# Mutating a nanobody against an Acidobacteriota kinase

The target is a serine/threonine protein kinase from an Acidobacteriota bacterium, possibly just one domain of it.

Target: MIIDQHKDFEINSANLKLIRAFAREAISAAPELESTKDDLVLALAEAAQNVVKHAYNGNASTDKMRVHIKYDNKVFTMELYDKGTPVVPANIKPRKLDDIKAGGLGTFFIGQIMDEVVFKTNREDWVNHLILIKKY

Starting nanobody, numbered sequentially: EVQLVESGGGLVQAGGSLGLSCSASGLTGIIALSGWYRQAPGKQREFVARIFRSGNTNYADTVKGRFTISRDNAKNTVYLQMNSLKPEDTAVYYCSSYDEDLEEYWGQGTLVTVSS

Predicted structure:
Amino acid sequence: MIIDQHKDFEINSANLKLIRAFAREAISAAPELESTKDDLVLALAEAAQNVVKHAYNGNASTDKMRVHIKYDNKVFTMELYDKGTPVVPANIKPRKLDDIKAGGLGTFFIGQIMDEVVFKTNREDWVNHLILIKKY
Amino acid sequence: EVQLVESGGGLVQAGGSLGLSCSASGLTGIIALSGWYRQAPGKQREFVARIFRSGNTNYADTVKGRFTISRDNAKNTVYLQMNSLKPEDTAVYYCSSYDEDLEEYWGQGTLVTVSS
Repeated sequence: MIIDQHKDFEINSANLKLIRAFAREAISAAPELESTKDDLVLALAEAAQNVVKHAYNGNASTDKMRVHIKYDNKVFTMELYDKGTPVVPANIKPRKLDDIKAGGLGTFFIGQIMDEVVFKTNREDWVNHLILIKKY
Repeated sequence: EVQLVESGGGLVQAGGSLGLSCSASGLTGIIALSGWYRQAPGKQREFVARIFRSGNTNYADTVKGRFTISRDNAKNTVYLQMNSLKPEDTAVYYCSSYDEDLEEYWGQGTLVTVSS
């Protein structure tokens, strides 16, 4: 396991900078990821923004979200866990390339950057679990 | 604060070429995505081209092979080279950008007129 790091963040849209900084530091442990690092961090930022917007209806909360970054055997994974409202899987689909609008991008960056998106619900301590995968 | 300013618009004959540029000022962060959109009279704004920080590009089907988006990060400038122009390319062209905090910025637009 070249990268295996996790950190919890407050449910607050202002925390994107902290989440990006965590990801950049974690990804730096694998030099072969350097050329795609900026894209991976962008996909994570979009996913984190979606947690606030969709699982918590844009509201701050005393809940924490967990970000878990892994890299092993040429597979890079970013996982997000939250305890918010269960998210409907159909709402996770990437928007069309020409649908960028004010007020949010949905999953546009995720769809452009990541190879696979896996979504799970109904976990014991975590309600939503998003898994973003890129193969190298 | 953040301002995007387009330039390079004008009148051009069908079959001709025109280069647009979009200069950004007042940036406090890194631009993650830049793009060009256009709006012809009486129509909705439509996507033309975009370029990611990584260098990946996307184009609308109507402009593939004729238009090329590029950027110069040192100058915070994005370019759209338009070749083989057609009358249907006549529109006001807008640049847009998103920064790493997913904040969205738009320019005021530059008019491109393609005469037959």

All structures and effects on binding here are computed predictions, not measurements.

1. In the binder's CDR2, F52 rests against target F108, F109 and Q112. Is predicted binding increased, decreased or unchanged by F52→T?

Result: Essentially unchanged, so the starting sequence remains the working design. The pose shifts and T52 hydrogen-bonds to target D39, perhaps offsetting the lost aromatic packing.

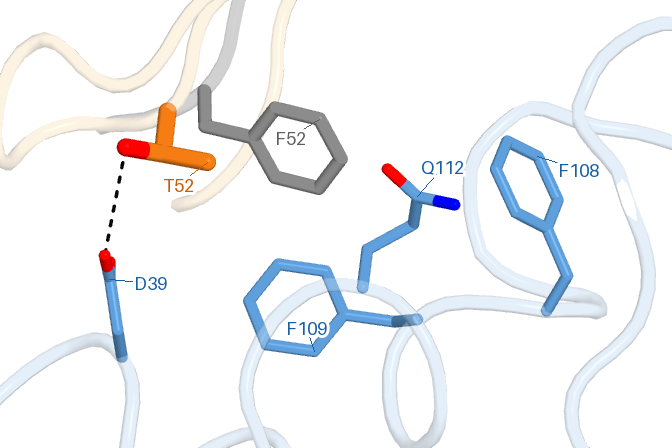
F52→T beside target D39, F108, F109 and Q112, with the old side chain gray, the new one orange and target residues blue. Only one of the repeated predictions is pictured each time, with dashes for its possible hydrogen bonds; a bond that most other predictions lack is treated as absent in the text.

2. Binder L33, in CDR1, touches target F109, as does F52. Does L33→V/F52→L favor or disfavor modelled binding?

Result: It strongly favors it, and both mutations enter the working design. In a shifted pose, V33 meets target L42 and F109, while L52 meets L42, Q112 and I113. The smaller pair may fit this largely hydrophobic patch better, though neither earns separate credit.

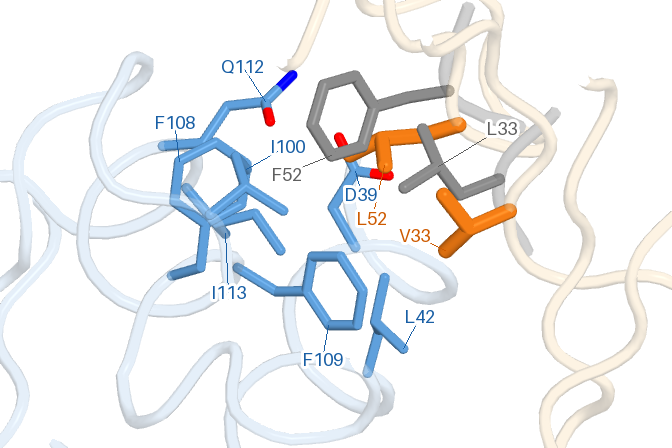
L33→V/F52→L near target L42, F109, Q112 and I113.

3. Binder V33 lies against target L42 and F109, and D101 in CDR3 forms a salt bridge with target R20. Does V33→T/D101→N reduce the predicted hold?

Result: Yes, greatly, and the pair is dropped. The model cannot place this binder reliably, so its contacts are unknown. A hydroxyl in a hydrophobic patch and a lost charge pair could each contribute.

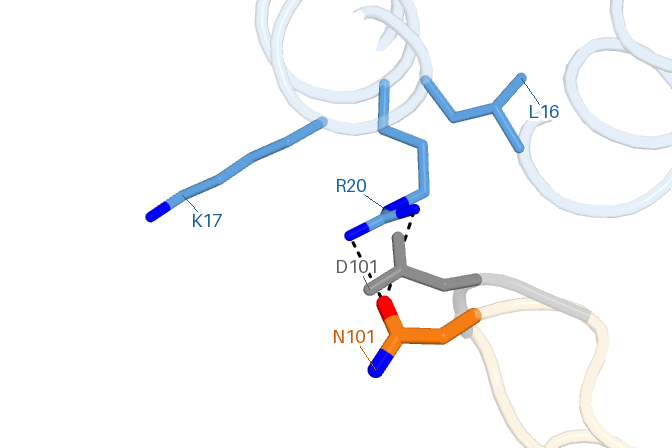
D101→N near target L16, K17 and R20.

4. Binder L102, in CDR3, sits against helical target residues A45, E46 and Q49. How would you classify the effect of L102→Y on computed binding?

Result: Greatly decreased, so leucine stays. Y102 touches target L16, A45 and Q49 but not E46, and binder V33 loses target L42. The ring may be too bulky here, disturbing the fit elsewhere.

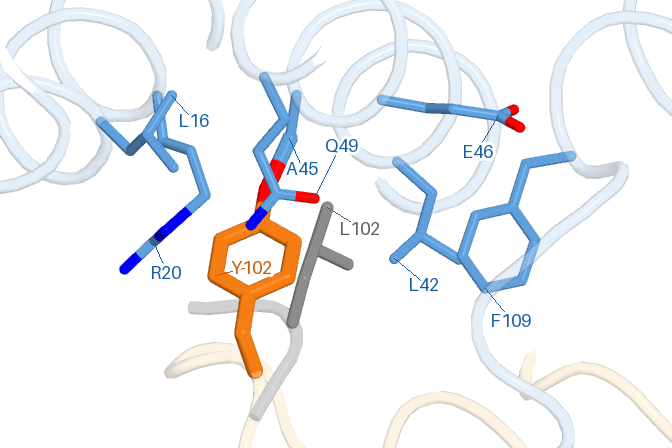
L102→Y near target L16, A45, E46 and Q49.

5. Binder N56, in CDR2, hydrogen-bonds to target Q112, while Y98 in CDR3 contacts target L105 and F109. Does N56→D/Y98→R help or hinder predicted binding?

Result: It hinders it, and neither is kept. D56 finds no lasting partner. R98 retains F109 and forms a salt bridge with target E46, which apparently cannot repay the combined changes.

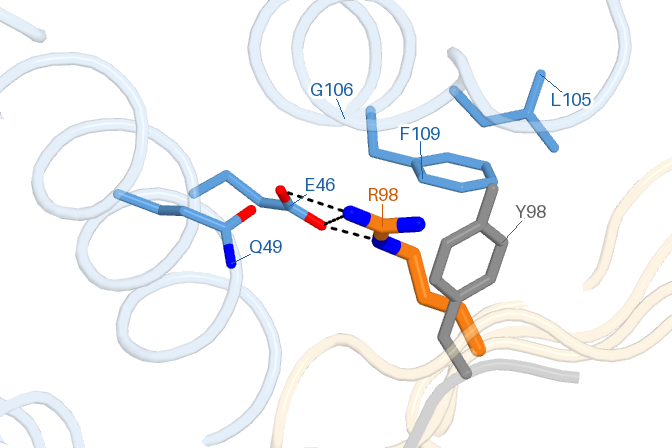
Y98→R near target E46, L105 and F109.

6. Binder L52 touches target L42, Q112 and I113. E100, in CDR3, lies against target R20 and pairs with the charge of R24. Does L52→F/E100→S loosen the modelled grip?

Result: Yes, so the working design stands. F52 adds contacts with target D39 and F109, but S100 keeps only a backbone hydrogen bond to R20. The missing salt bridge is a plausible cause, although this round cannot isolate it.

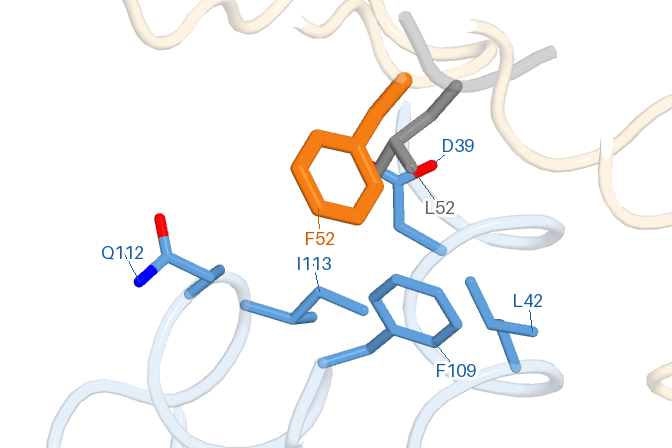
L52→F near target D39, L42, F109, Q112 and I113.

7. Binder R53, in CDR2, forms a salt bridge with target D38 near the positively charged R24. Does R53→K raise, lower or preserve predicted affinity?

Result: It roughly preserves it, and arginine stays. Lysine keeps both the salt bridge and the like-charged neighbor, which probably explains the tie.

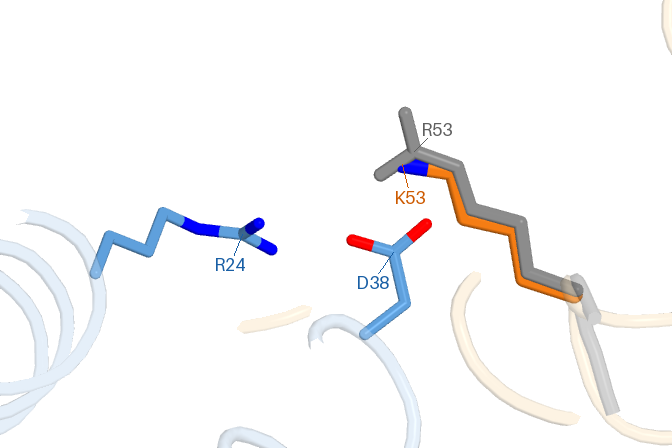
R53→K beside target R24 and D38.

8. Binder N58, in CDR2, rests on target Q112. Is N58→Y favorable or unfavorable for computed binding?

Result: Favorable, and Y58 joins the working design. It packs against Q112 and hydrogen-bonds to that residue's backbone, while binder L52 and N56 lose their Q112 contacts. Tyrosine's longer reach may provide a better anchor on this helix.

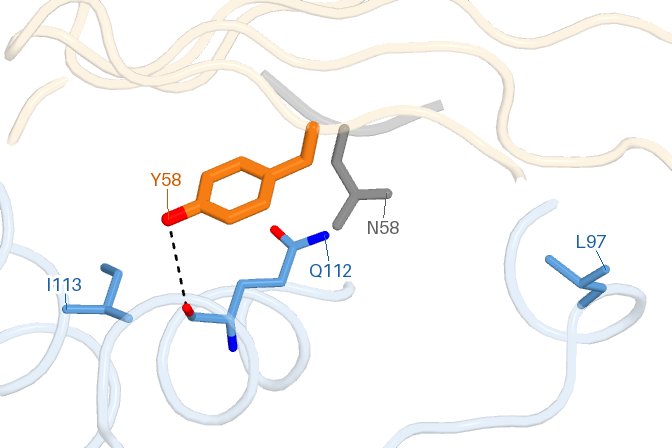
N58→Y near target L97, Q112 and I113.

9. Binder L52 now touches only target I113. Does L52→F alone weaken the predicted hold?

Result: No, the hold is about the same, and L52 stays. F52 reaches target D39, L42, F109, Q112 and I113, but binder N56 loses a hydrogen bond to D39, so gains and losses may cancel. The tie also points toward E100→S as the liability in round 6, albeit in a different background.

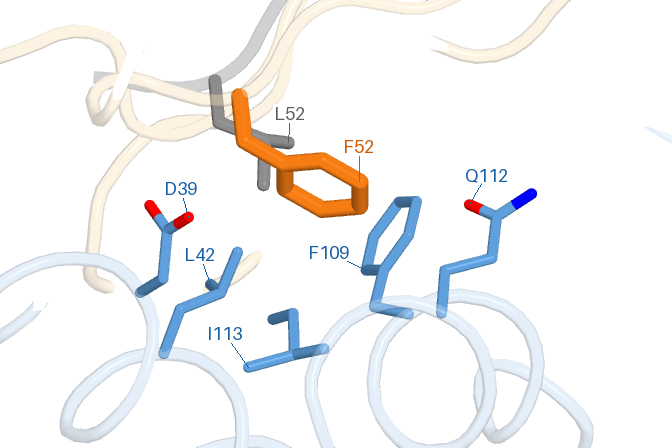
L52→F among target D39, L42, F109, Q112 and I113.

10. Binder L52 contacts target I113, and Y58 holds target Q112 through packing and a backbone hydrogen bond. Is modelled binding increased, decreased or unchanged by L52→F/Y58→N?

Result: Decreased, and the pair is discarded. F52 makes the same contacts as in round 9, while N58 only grazes Q112. Since L52→F alone is neutral, losing the tyrosine is the likely cause.

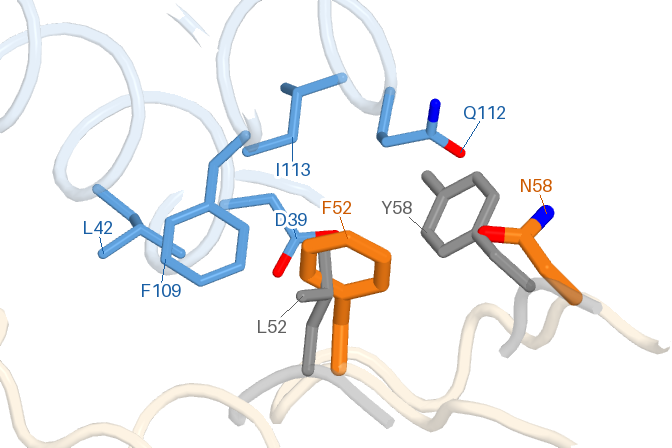
L52→F/Y58→N near target D39, L42, F109, Q112 and I113.

11. Binder L52 touches target I113, and N56 hydrogen-bonds to target D39. Does L52→F/N56→L favor or disfavor predicted binding?

Result: It favors it, and both enter the working design. F52 regains its broad packing, and the backbones of binder R53 and S54 hydrogen-bond to D39. Comparison with round 9 credits L56, at least alongside F52. Yet it only brushes target D39, Q112 and I113, so its own contacts hardly explain the gain.

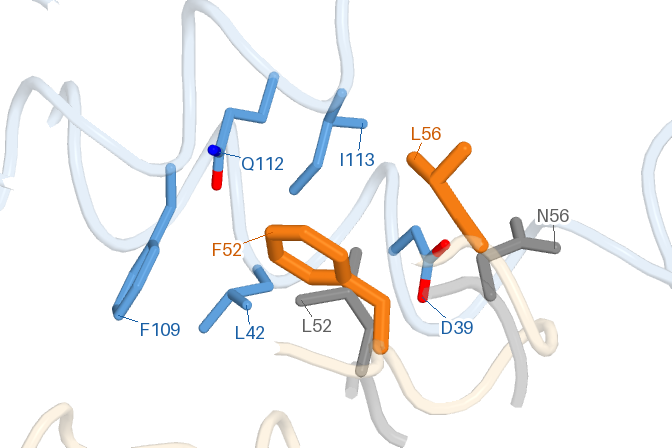
L52→F/N56→L near target D39, L42, F109, Q112 and I113.

12. Binder G29, in CDR1, has no consistent contact with the target. Does G29→S reduce the computed hold?

Result: No, it is about the same, and glycine stays. S29 also finds no partner, suggesting that this position contributes little directly.

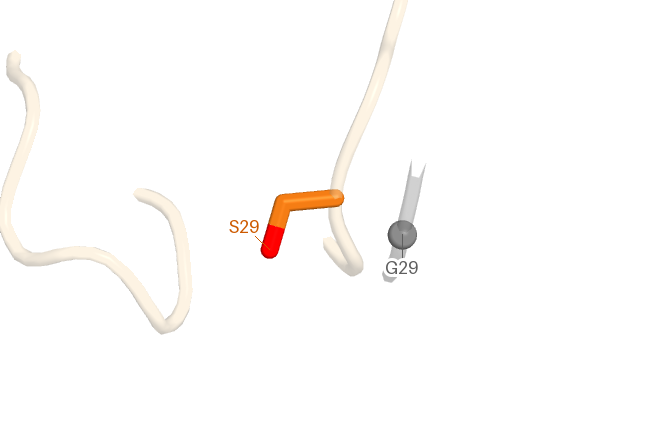
G29→S, with no target residue close enough to be drawn.

13. Binder S54, in CDR2, hydrogen-bonds to target D39 through both side chain and backbone, while L56 skims D39, Q112 and I113. How would you classify the predicted effect of S54→L/L56→V on binding?

Result: Greatly decreased, so neither is kept. L54 presses against target T36, D38 and D39, and V56 only grazes D39. The hydrogen bonds from binder positions 53 and 54 to D39 disappear. Leucine probably suits this acidic patch poorly, though V56 may share the blame.

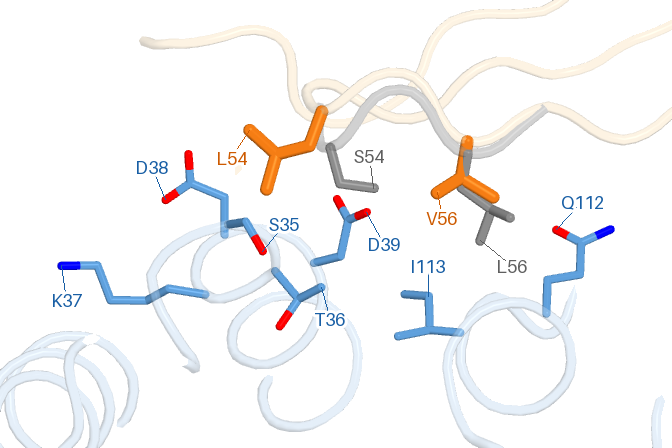
S54→L/L56→V near target T36, D38, D39, Q112 and I113.

14. Binder F52 spans target D39, L42, F109, Q112 and I113. Y98 touches target F109 and hydrogen-bonds to the backbone of G104. Does F52→I/Y98→L help or hinder modelled binding?

Result: It hinders it severely, and both aromatics stay. I52 reaches only I113, while L98 touches target G106 and F109 without the hydrogen bond. Position 52 has tolerated smaller residues before, so the cost may lie with L98, isoleucine's particular shape or the combination.

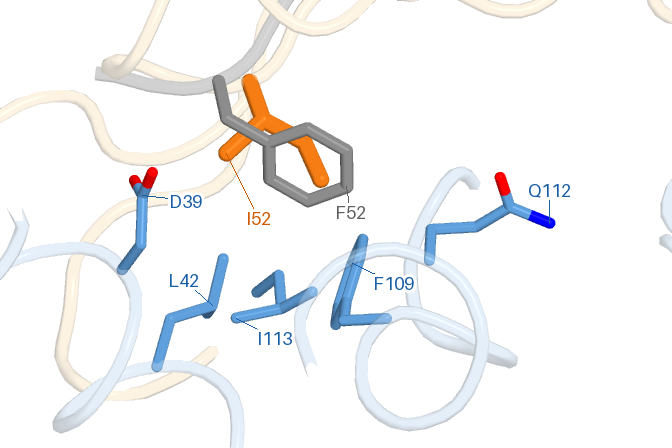
F52→I near target D39, L42, F109, Q112 and I113.

15. In the binder's CDR2, R50 forms a salt bridge with target D99, touches F109 and hydrogen-bonds to Q112. R53 pairs with target D38. Does R50→Y/R53→Y weaken the predicted hold?

Result: No, it is roughly unaffected, and the arginines stay. Y50 lies against target L97, L105, F108 and F109, while Y53 keeps the D38 packing and the backbone hydrogen bond to D39. Added hydrophobic contact may compensate for the lost salt bridges.

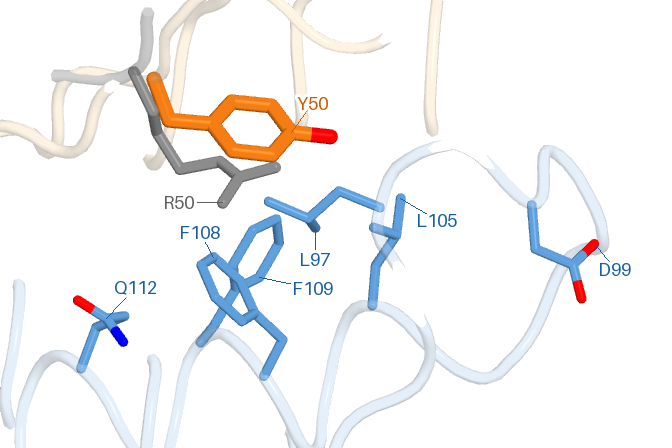
R50→Y near target L97, D99, L105, F108, F109 and Q112.

The best design overall comes from round 11. It differs from the start by L33→V/N56→L/N58→Y and is predicted to bind far better, with a confidently modelled interface.

Final nanobody: EVQLVESGGGLVQAGGSLGLSCSASGLTGIIAVSGWYRQAPGKQREFVARIFRSGLTYYADTVKGRFTISRDNAKNTVYLQMNSLKPEDTAVYYCSSYDEDLEEYWGQGTLVTVSS

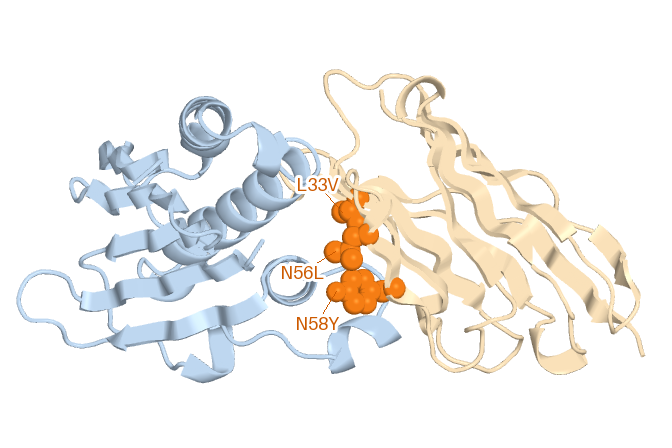
The whole final complex, with the target pale blue, the binder pale orange and side chains that differ from the start as orange spheres.

The predictions favor a binder that covers the hydrophobic patch of target L42, F109 and I113, here with a compact valine at 33 and phenylalanine or leucine at 52. They favor tyrosine at 58 to reach the backbone of target Q112, leucine at 56 alongside F52, and leucine rather than tyrosine at 102 beside target E46 and Q49.

Evidence from paired mutations, which is less certain, supports keeping binder E100 and D101 acidic opposite target R20 and R24, a small hydrogen-bonding residue at 54 facing target D39, and tyrosine at 98 against target F109 and G104. Binder positions 50 and 53 accept either arginines or a pair of tyrosines, and 53 also takes lysine. The changes to avoid are extra bulk at 102, loss of Y58 and, more tentatively, a polar residue at 33, a hydrophobic one at 54, replacing Y98, or neutralizing the acids at 100 and 101.